Interviewer: The target is a BLUF domain-containing protein from Betaproteobacteria.

Its sequence is: MLTRLIYASETTQALTPAAVQHIVDRARANNTRLHLSGLLLFDSHSFLQVLEGHRAPLSELFGRIAADPRHRRIELLEVTPVDERRFAHWSMGFAAADAAHGELFLRFGGTPQFNPYAMSAAGALGLLERLGAAQSALPAARGRAARA

The starting minibinder is: MKKINGFEVEKVFESEDSAVYLVKFKGERYRVHVNKGFAYLIDDNGLLALSESDITLEEFLKKAREKLQ

Structure prediction before any mutation:
């Protein structure tokens, strides 16, 4: 059964840029092997991640994510069966959740600050989709001023 | 539009602790996000290609050039 999982977490200590790179690279390799897809948002402290794939490997992966000592305060925003992937093009995409995206944070989360713990599952999904699309160079979808 | 270390560079956002640059190298487009001391190079497909801290934009793009060659 195809499943979507969205969670928020925060770092237990400051991550170096090399550590962030390593986390993303490892996630991409693991996701490719397990036929998982997703997007990771990070603002230097808080994570918001969506993962999609088969329920069994996804559930097993989340167990490892939850046990990782590099983050804490792990909160599930959504675990739901889905008919189609929304993030199929990324084994693990990455987006910086910075002040440049304040309008999107306001639109989907109610304040211009990134706070995934205050978002609904639908708001988080909408934010993730918009940030994922903003990273893409689709001619019809490109237009920072027109779309954001 | 400036050229820095072979990149065409345009700053498109700036705040107290963040900046975003659109950059182009060898016909490929990237975004450089600087946020709270971190710098990220993200390609047009959302791939994180390089990350660093406590670095000038010029030095970051020099490292990016080495990685993208």
């Amino acid at each position: 059964m195809l499943t979507r999982l969205i969670y928020a977490s925060e770092t237990t200590q400051a991550l170096t840029p090399a550590a962030v790179q390593h986390i993303v690279d490892r996630a991409r390799a693991n996701n490719t092997r397990l036929h998982l897809s997703g997007l990771l948002l990070f603002d230097s402290h808080s994570f918001l991640q969506v993962l999609e794939g088969h329920r069994a490997p996804l559930s097993e992966l989340f167990g490892r994510i939850a046990a990782d000592p590099r983050h804490r305060r792990i909160e599930l925003l959504e675990v739901t069966p889905v008919d189609e992937r929304r993030f199929a093009h990324w084994s693990m995409g990455f987006a910086a959740a910075d002040a440049a995206h304040g309008e999107l944070f306001l639109r989907f989360g109610g304040t211009p600050q990134f706070n995934p713990y205050a978002m609904s599952a639908a708001g988080a999904l909408g934010l993730l989709e918009r940030l994922g699309a903003a990273q893409s160079a689709l001619p019809a979808a490109r237009g920072r001023a027109a779309r954001a | 539009m400036k050229k820095i270390n072979g990149f065409e560079v345009e700053k498109v956002f700036e705040s107290e602790d963040s900046a975003v640059y659109l950059v182009k190298f060898k016909g490929e487009r990237y975004r450089v996000h600087v946020n709270k001391g971190f710098a990220y190079l993200i390609d047009d497909n959302g791939l994180l290609a390089l990350s660093e801290s406590d670095i000038t934009l010029e030095e970051f793009l020099k490292k990016a050039r080495e990685k993208l060659q």

Designer: All the structures and binding outcomes here are computed rather than measured.

Interviewer: Binder F38, in strand 5, rests against target L15 and P17. Does binding get worse or better with F38L?

Designer: Most likely neither; the predictions are about level, so the parent stays. Leucine only grazes target S44, which suggests that the ring's contacts are not essential in this pose.

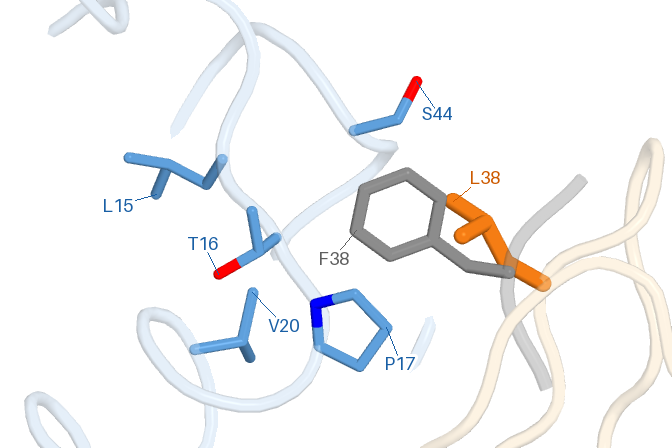
Binder F38L near target L15, P17 and S44, with the old side chain gray, the new one orange and target residues blue. Dashes in these pictures mark polar contacts in a single prediction; a bond that most other predictions lack is treated as absent in the text.

Interviewer: Binder F13, in strand 2, lies against target A99 and A100, F38 meets target L15 and P17, and L50, in strand 6, brushes target Q21. Would F13L/F38A/L50M be a step backward?

Designer: Yes, predicted binding worsens, and the mutant has no reliable placement. Removing two aromatic rings may cost too much packing, but no single mutation can be blamed.

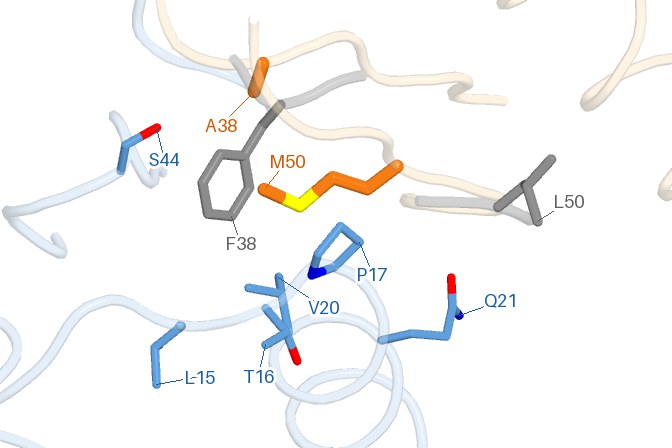
Binder F38A/L50M near target L15, P17 and Q21.

Interviewer: In which direction does L50K push binding, given that leucine's light touch on target Q21?

Designer: Downward, in the prediction, with no clear binding mode. So faint a contact hardly explains it, though a charge may be unwelcome near nonpolar target P17 and V20.

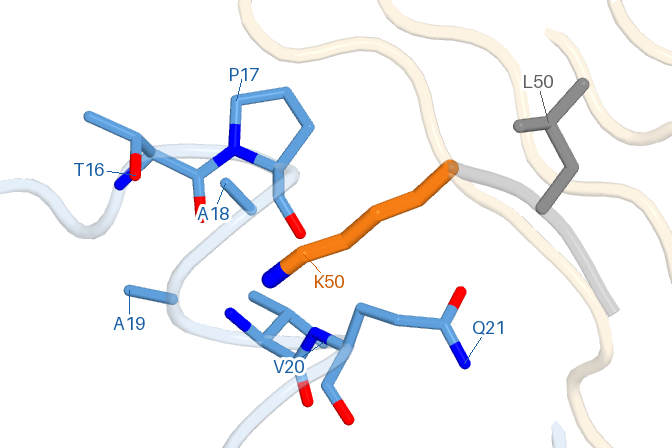
Binder L50K laid onto the parent's pose, near target P17, V20 and Q21.

Interviewer: Binder H33, in strand 4, sits against target A96 and hydrogen-bonds to target D98. Is H33F expected to enhance or reduce affinity?

Designer: It is expected to reduce it, and the pose becomes uncertain. Phenylalanine keeps a flat ring but cannot hydrogen-bond to a carboxylate, so histidine's polar nitrogens probably matter.

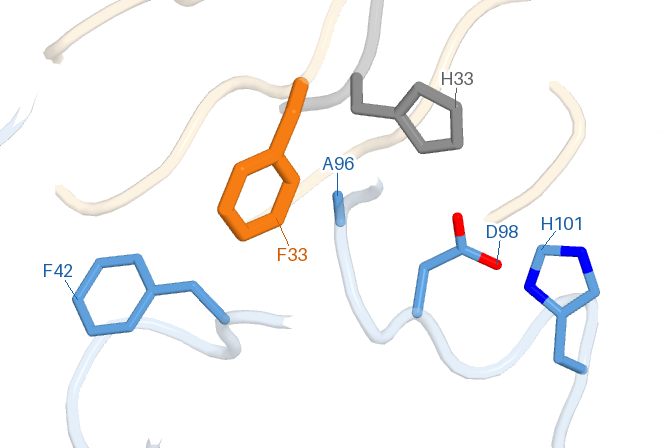
Binder H33F near target A96, D98 and H101.

Interviewer: Binder N35, in a loop, also contacts target D98. Does the N35R mutant lose affinity?

Designer: Yes, predicted affinity is lost, and no convincing complex emerges. Arginine could in principle pair with aspartate, but it may be too long for this spot.

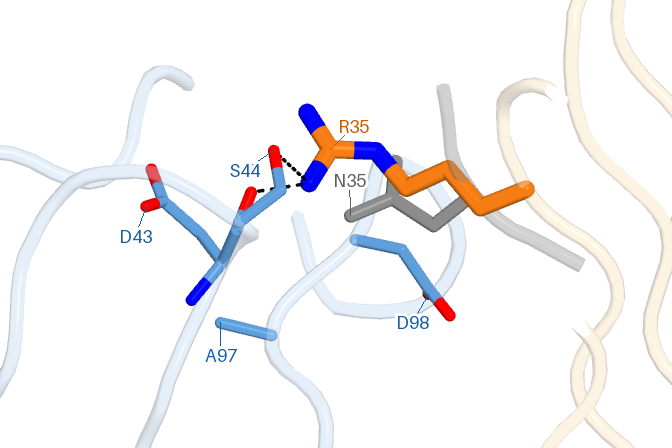
Binder N35R near target D43, S44 and D98.

Interviewer: F13M replaces the binder's ring against target A99 and A100. What is the direction of any change?

Designer: Downward: modelled binding deteriorates, and the mutant cannot be placed with confidence. A flexible methionine may cover those small alanines less well than a broad, rigid ring.

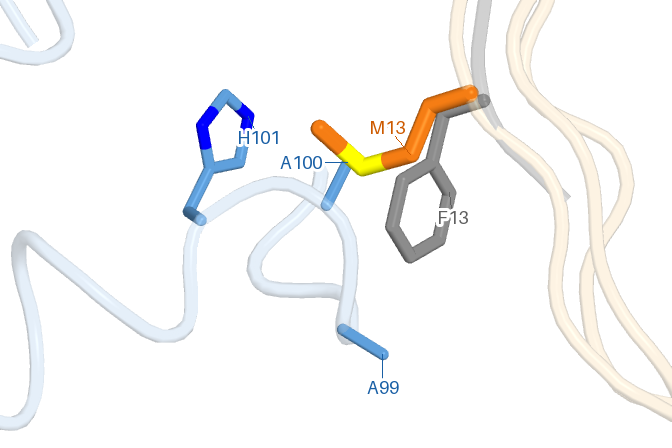
Binder F13M laid onto the parent's pose, near target A99, A100 and H101.

Interviewer: Binder D43, in strand 5, just reaches target Q135. Does binding get worse or better with D43P?

Designer: Worse, most likely, and the prediction leaves the pose unresolved. Proline lacks a backbone NH and restricts the chain, so it may distort the strand and the loop that follows.

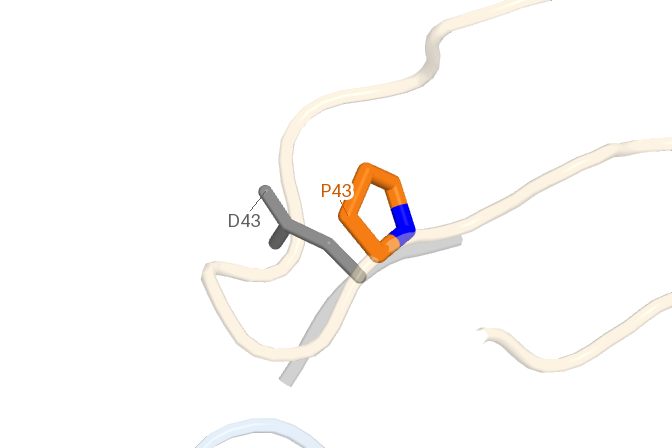
Binder D43P, with no target residue close enough to be drawn.

Interviewer: Binder G46, in strand 6, shares a backbone-to-backbone hydrogen bond with target F94. Would G46N be a step backward?

Designer: No, a predicted step forward, and this mutant becomes the parent. N46 itself only skims target R28 and M92, but the pose shifts, and binder N45 now makes the backbone bond to F94. Binder F38 gains target F42, binder Y40 hydrogen-bonds to the backbone of target A96, and binder D44 to target W90. Binder H33 and I42 lose their packing against target A96 and F94, respectively. The benefit seems to come from this reseating more than from the asparagine's own contacts.

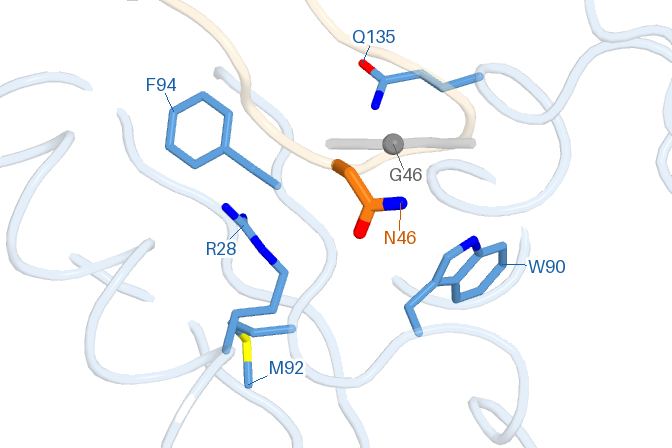
Binder G46N near target R28, M92 and F94.

Interviewer: Binder Y40, in strand 5, has that bond to target A96 and lies against both A96 and F94. In which direction does Y40F push binding?

Designer: Downward, as computed. The ring keeps its packing and adds target F42, but the hydroxyl and its bond are gone. Despite some gains elsewhere, binder D44 also loses hydrogen bonds to target W90 and S136, and binder L50 its backbone bond to target Q21. The hydroxyl may help hold this pose.

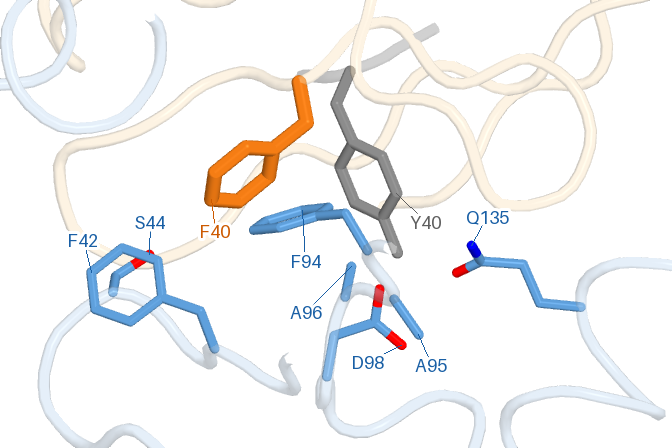
Binder Y40F near target F42, F94 and A96.

Interviewer: Binder R31, in strand 4, leans on target Q135. Is R31Y expected to enhance or reduce affinity?

Designer: It is expected to reduce it greatly, leaving no dependable pose. A stiff aromatic ring probably cannot follow this polar part of the target helix as a long, flexible arginine can.

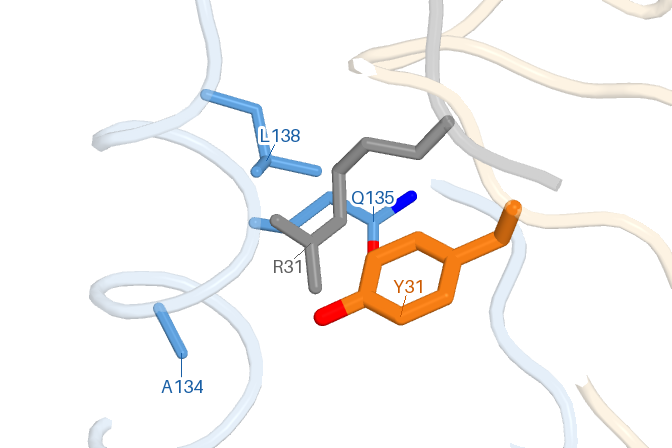
Binder R31Y near target A134, Q135 and L138.

Interviewer: Binder E10, in strand 2, has no steady target contact, F13 covers target A99 and A100, and loop residue D44 hydrogen-bonds to target W90 and S136. Does E10K/F13A/D44A lose affinity?

Designer: Yes, predicted affinity drops, and the pose shifts. K10 still has no steady partner, A13 scarcely reaches target A100, and A44 only brushes target Q135 and S136. Some contacts form elsewhere, but binder N45 loses its backbone bond to target F94. The two alanines are plausible causes, though the effects cannot be separated.

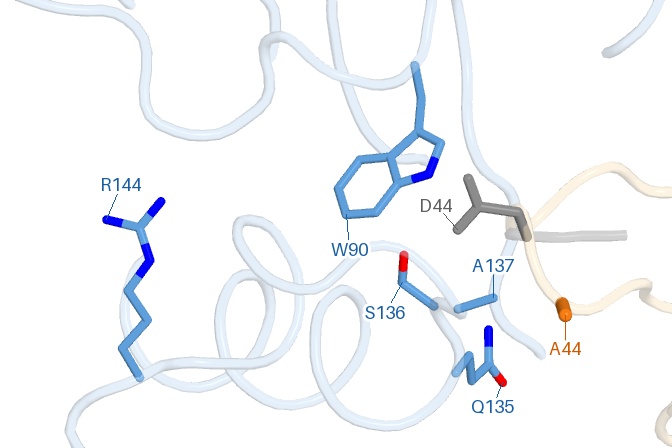
Binder D44A near target W90, Q135 and S136.

Interviewer: R31E reverses the charge of the binder side chain resting on target Q135. What is the direction of any change?

Designer: Steeply downward in the prediction, with no settled binding mode. Since neutral tyrosine also fares badly, charge reversal is probably not the whole explanation. Arginine's reach and hydrogen-bond donors may be what counts.

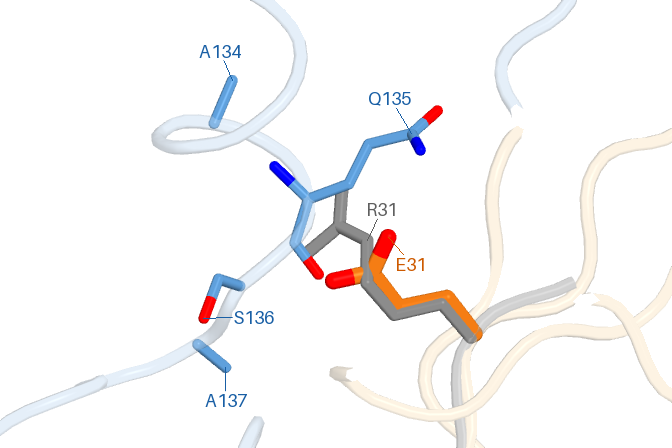
Binder R31E laid onto the parent's pose, near target A134, Q135 and S136.

Interviewer: Binder I42, in strand 5, contacts target Q135. In strand 6, L50 meets target P17 and V20 and bonds through its backbone to Q21, while binder E52 touches target P17. Does binding get worse or better with I42K/L50N/E52G?

Designer: Far worse, most likely, with no trustworthy predicted complex. Two hydrophobic side chains turn polar, and glycine may loosen the strand. Any of these could contribute.

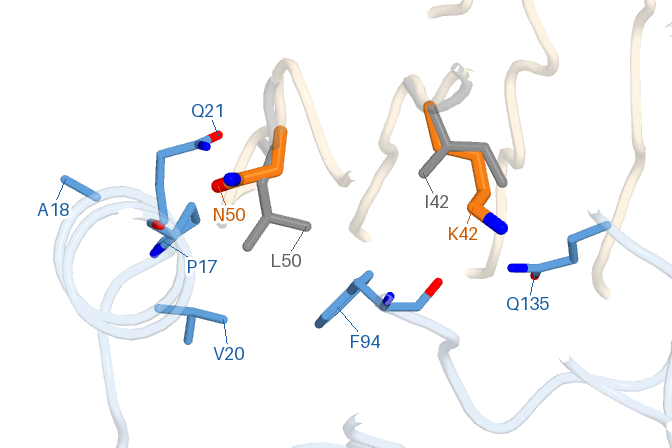
Binder I42K/L50N laid onto the parent's pose, near target P17, V20, F94 and Q135.

Interviewer: Binder N45, in the loop, contacts target W90, hydrogen-bonds to target G132 and Q135, and pairs with the backbone of target F94. Would N45G be a step backward?

Designer: No, a large predicted step forward, and it becomes the parent. Glycine keeps only the bond to F94. Binder H33 regains target A96, and binder F38 adds target T16 and S44, while binder R31 and I42 stop packing against target Q135 and binder Y40 loses its bond to A96. These trades do not obviously explain so large a gain. Glycine's backbone freedom may let the loop pair with F94 under less strain.

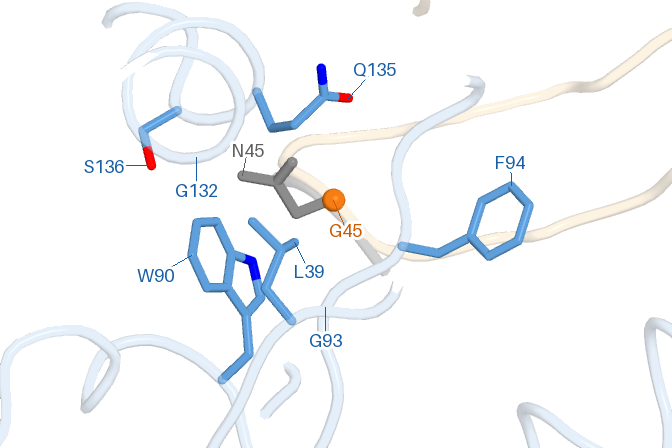
Binder N45G near target W90, F94, G132 and Q135.

Interviewer: Binder D44 now hydrogen-bonds to target H89, W90 and S136 and forms a salt bridge with target R144. Binder L50 lies against target P17, V20 and Q21, and its strand neighbour S51 grazes P17. In which direction does D44N/L50V/S51A push binding?

Designer: Upward, as modelled, so all three are carried forward. N44 gives up H89 and the salt bridge, keeps its backbone bond to W90, and bonds to the backbone of S136. V50 and A51 keep their predecessors' contacts. Binder N35 and A49 gain hydrogen bonds to target D98 and Q21, respectively, and binder F38 adds target L15. Valine suits strands and may help the sheet settle, but no single mutation can take the credit.

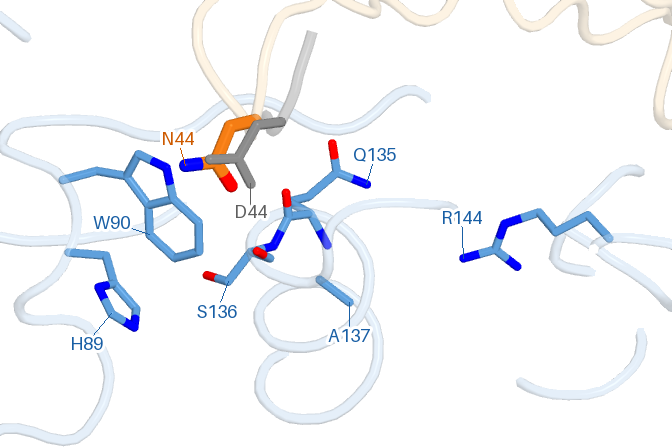
Binder D44N near target H89, W90, S136 and R144.

Interviewer: Binder R29, in strand 4, touches target A141. Binder L47, in strand 6, nestles against target Q21, V24 and F94, and binder V50 against target P17, V20 and Q21. Is R29Y/L47S/V50I expected to enhance or reduce affinity?

Designer: It is expected to reduce it sharply. The pose shifts: Y29 meets target P139, S47 only skims target R28, and I50 has just a backbone bond to target Q21. Losing leucine from a hydrophobic patch is a likely cause, although the other mutations may contribute.

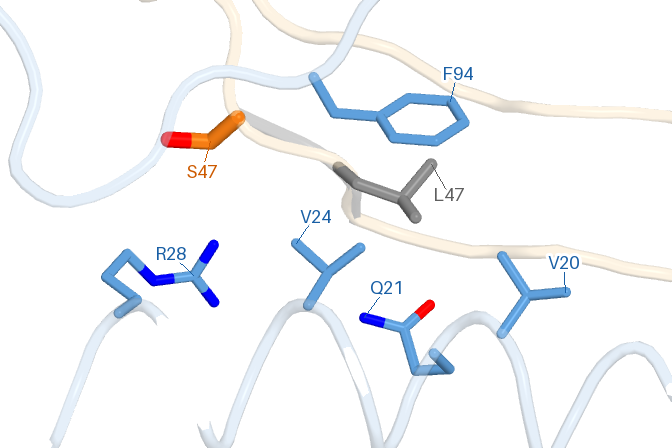
Binder L47S near target Q21, V24, R28 and F94.

Interviewer: Which design is best overall?

Designer: The one carrying D44N/N45G/G46N/L50V/S51A. It has a confidently modelled interface and is predicted to bind far better than the start.

Its sequence is: MKKINGFEVEKVFESEDSAVYLVKFKGERYRVHVNKGFAYLIDNGNLLAVAESDITLEEFLKKAREKLQ

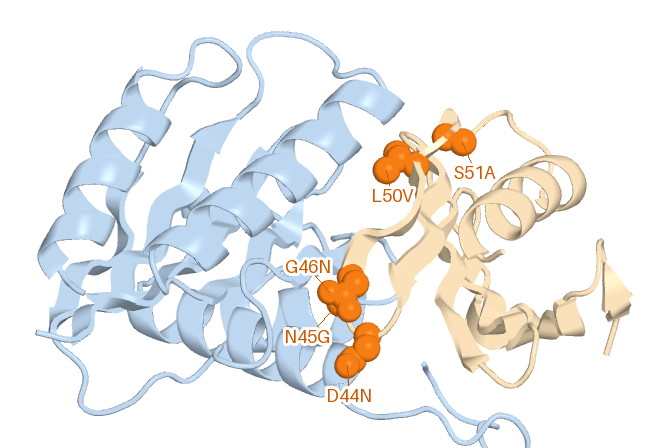
The final complex, with the target pale blue, the binder pale orange and side chains that differ from the start as orange spheres.

Interviewer: What does this target want from a binder?

Designer: The predictions favor a sheet that covers its nonpolar patches. Binder F13 supplies a ring for target A99 and A100; binder Y40, I42 and L47 gather around target F94; and binder V50 meets target P17 and V20. Binder F38 packs broadly around target P17 and F42, though leucine is tolerated there in the starting design.

They also favor particular polar partners: binder R31 for the backbone of target A134, and binder H33 and N35 for target D98. The clearest gains come at binder positions 45 and 46, where glycine followed by asparagine goes with backbone pairing to target F94, while binder N44 holds target W90 and S136.

They disfavor tyrosine or glutamate at binder position 31, phenylalanine at 33, arginine at 35, methionine at 13, proline at 43 and lysine at 50. Removing the Y40 hydroxyl also costs predicted binding in the pose where it makes a bond, and the combined mutants caution, less directly, against polar side chains at 42 and 47.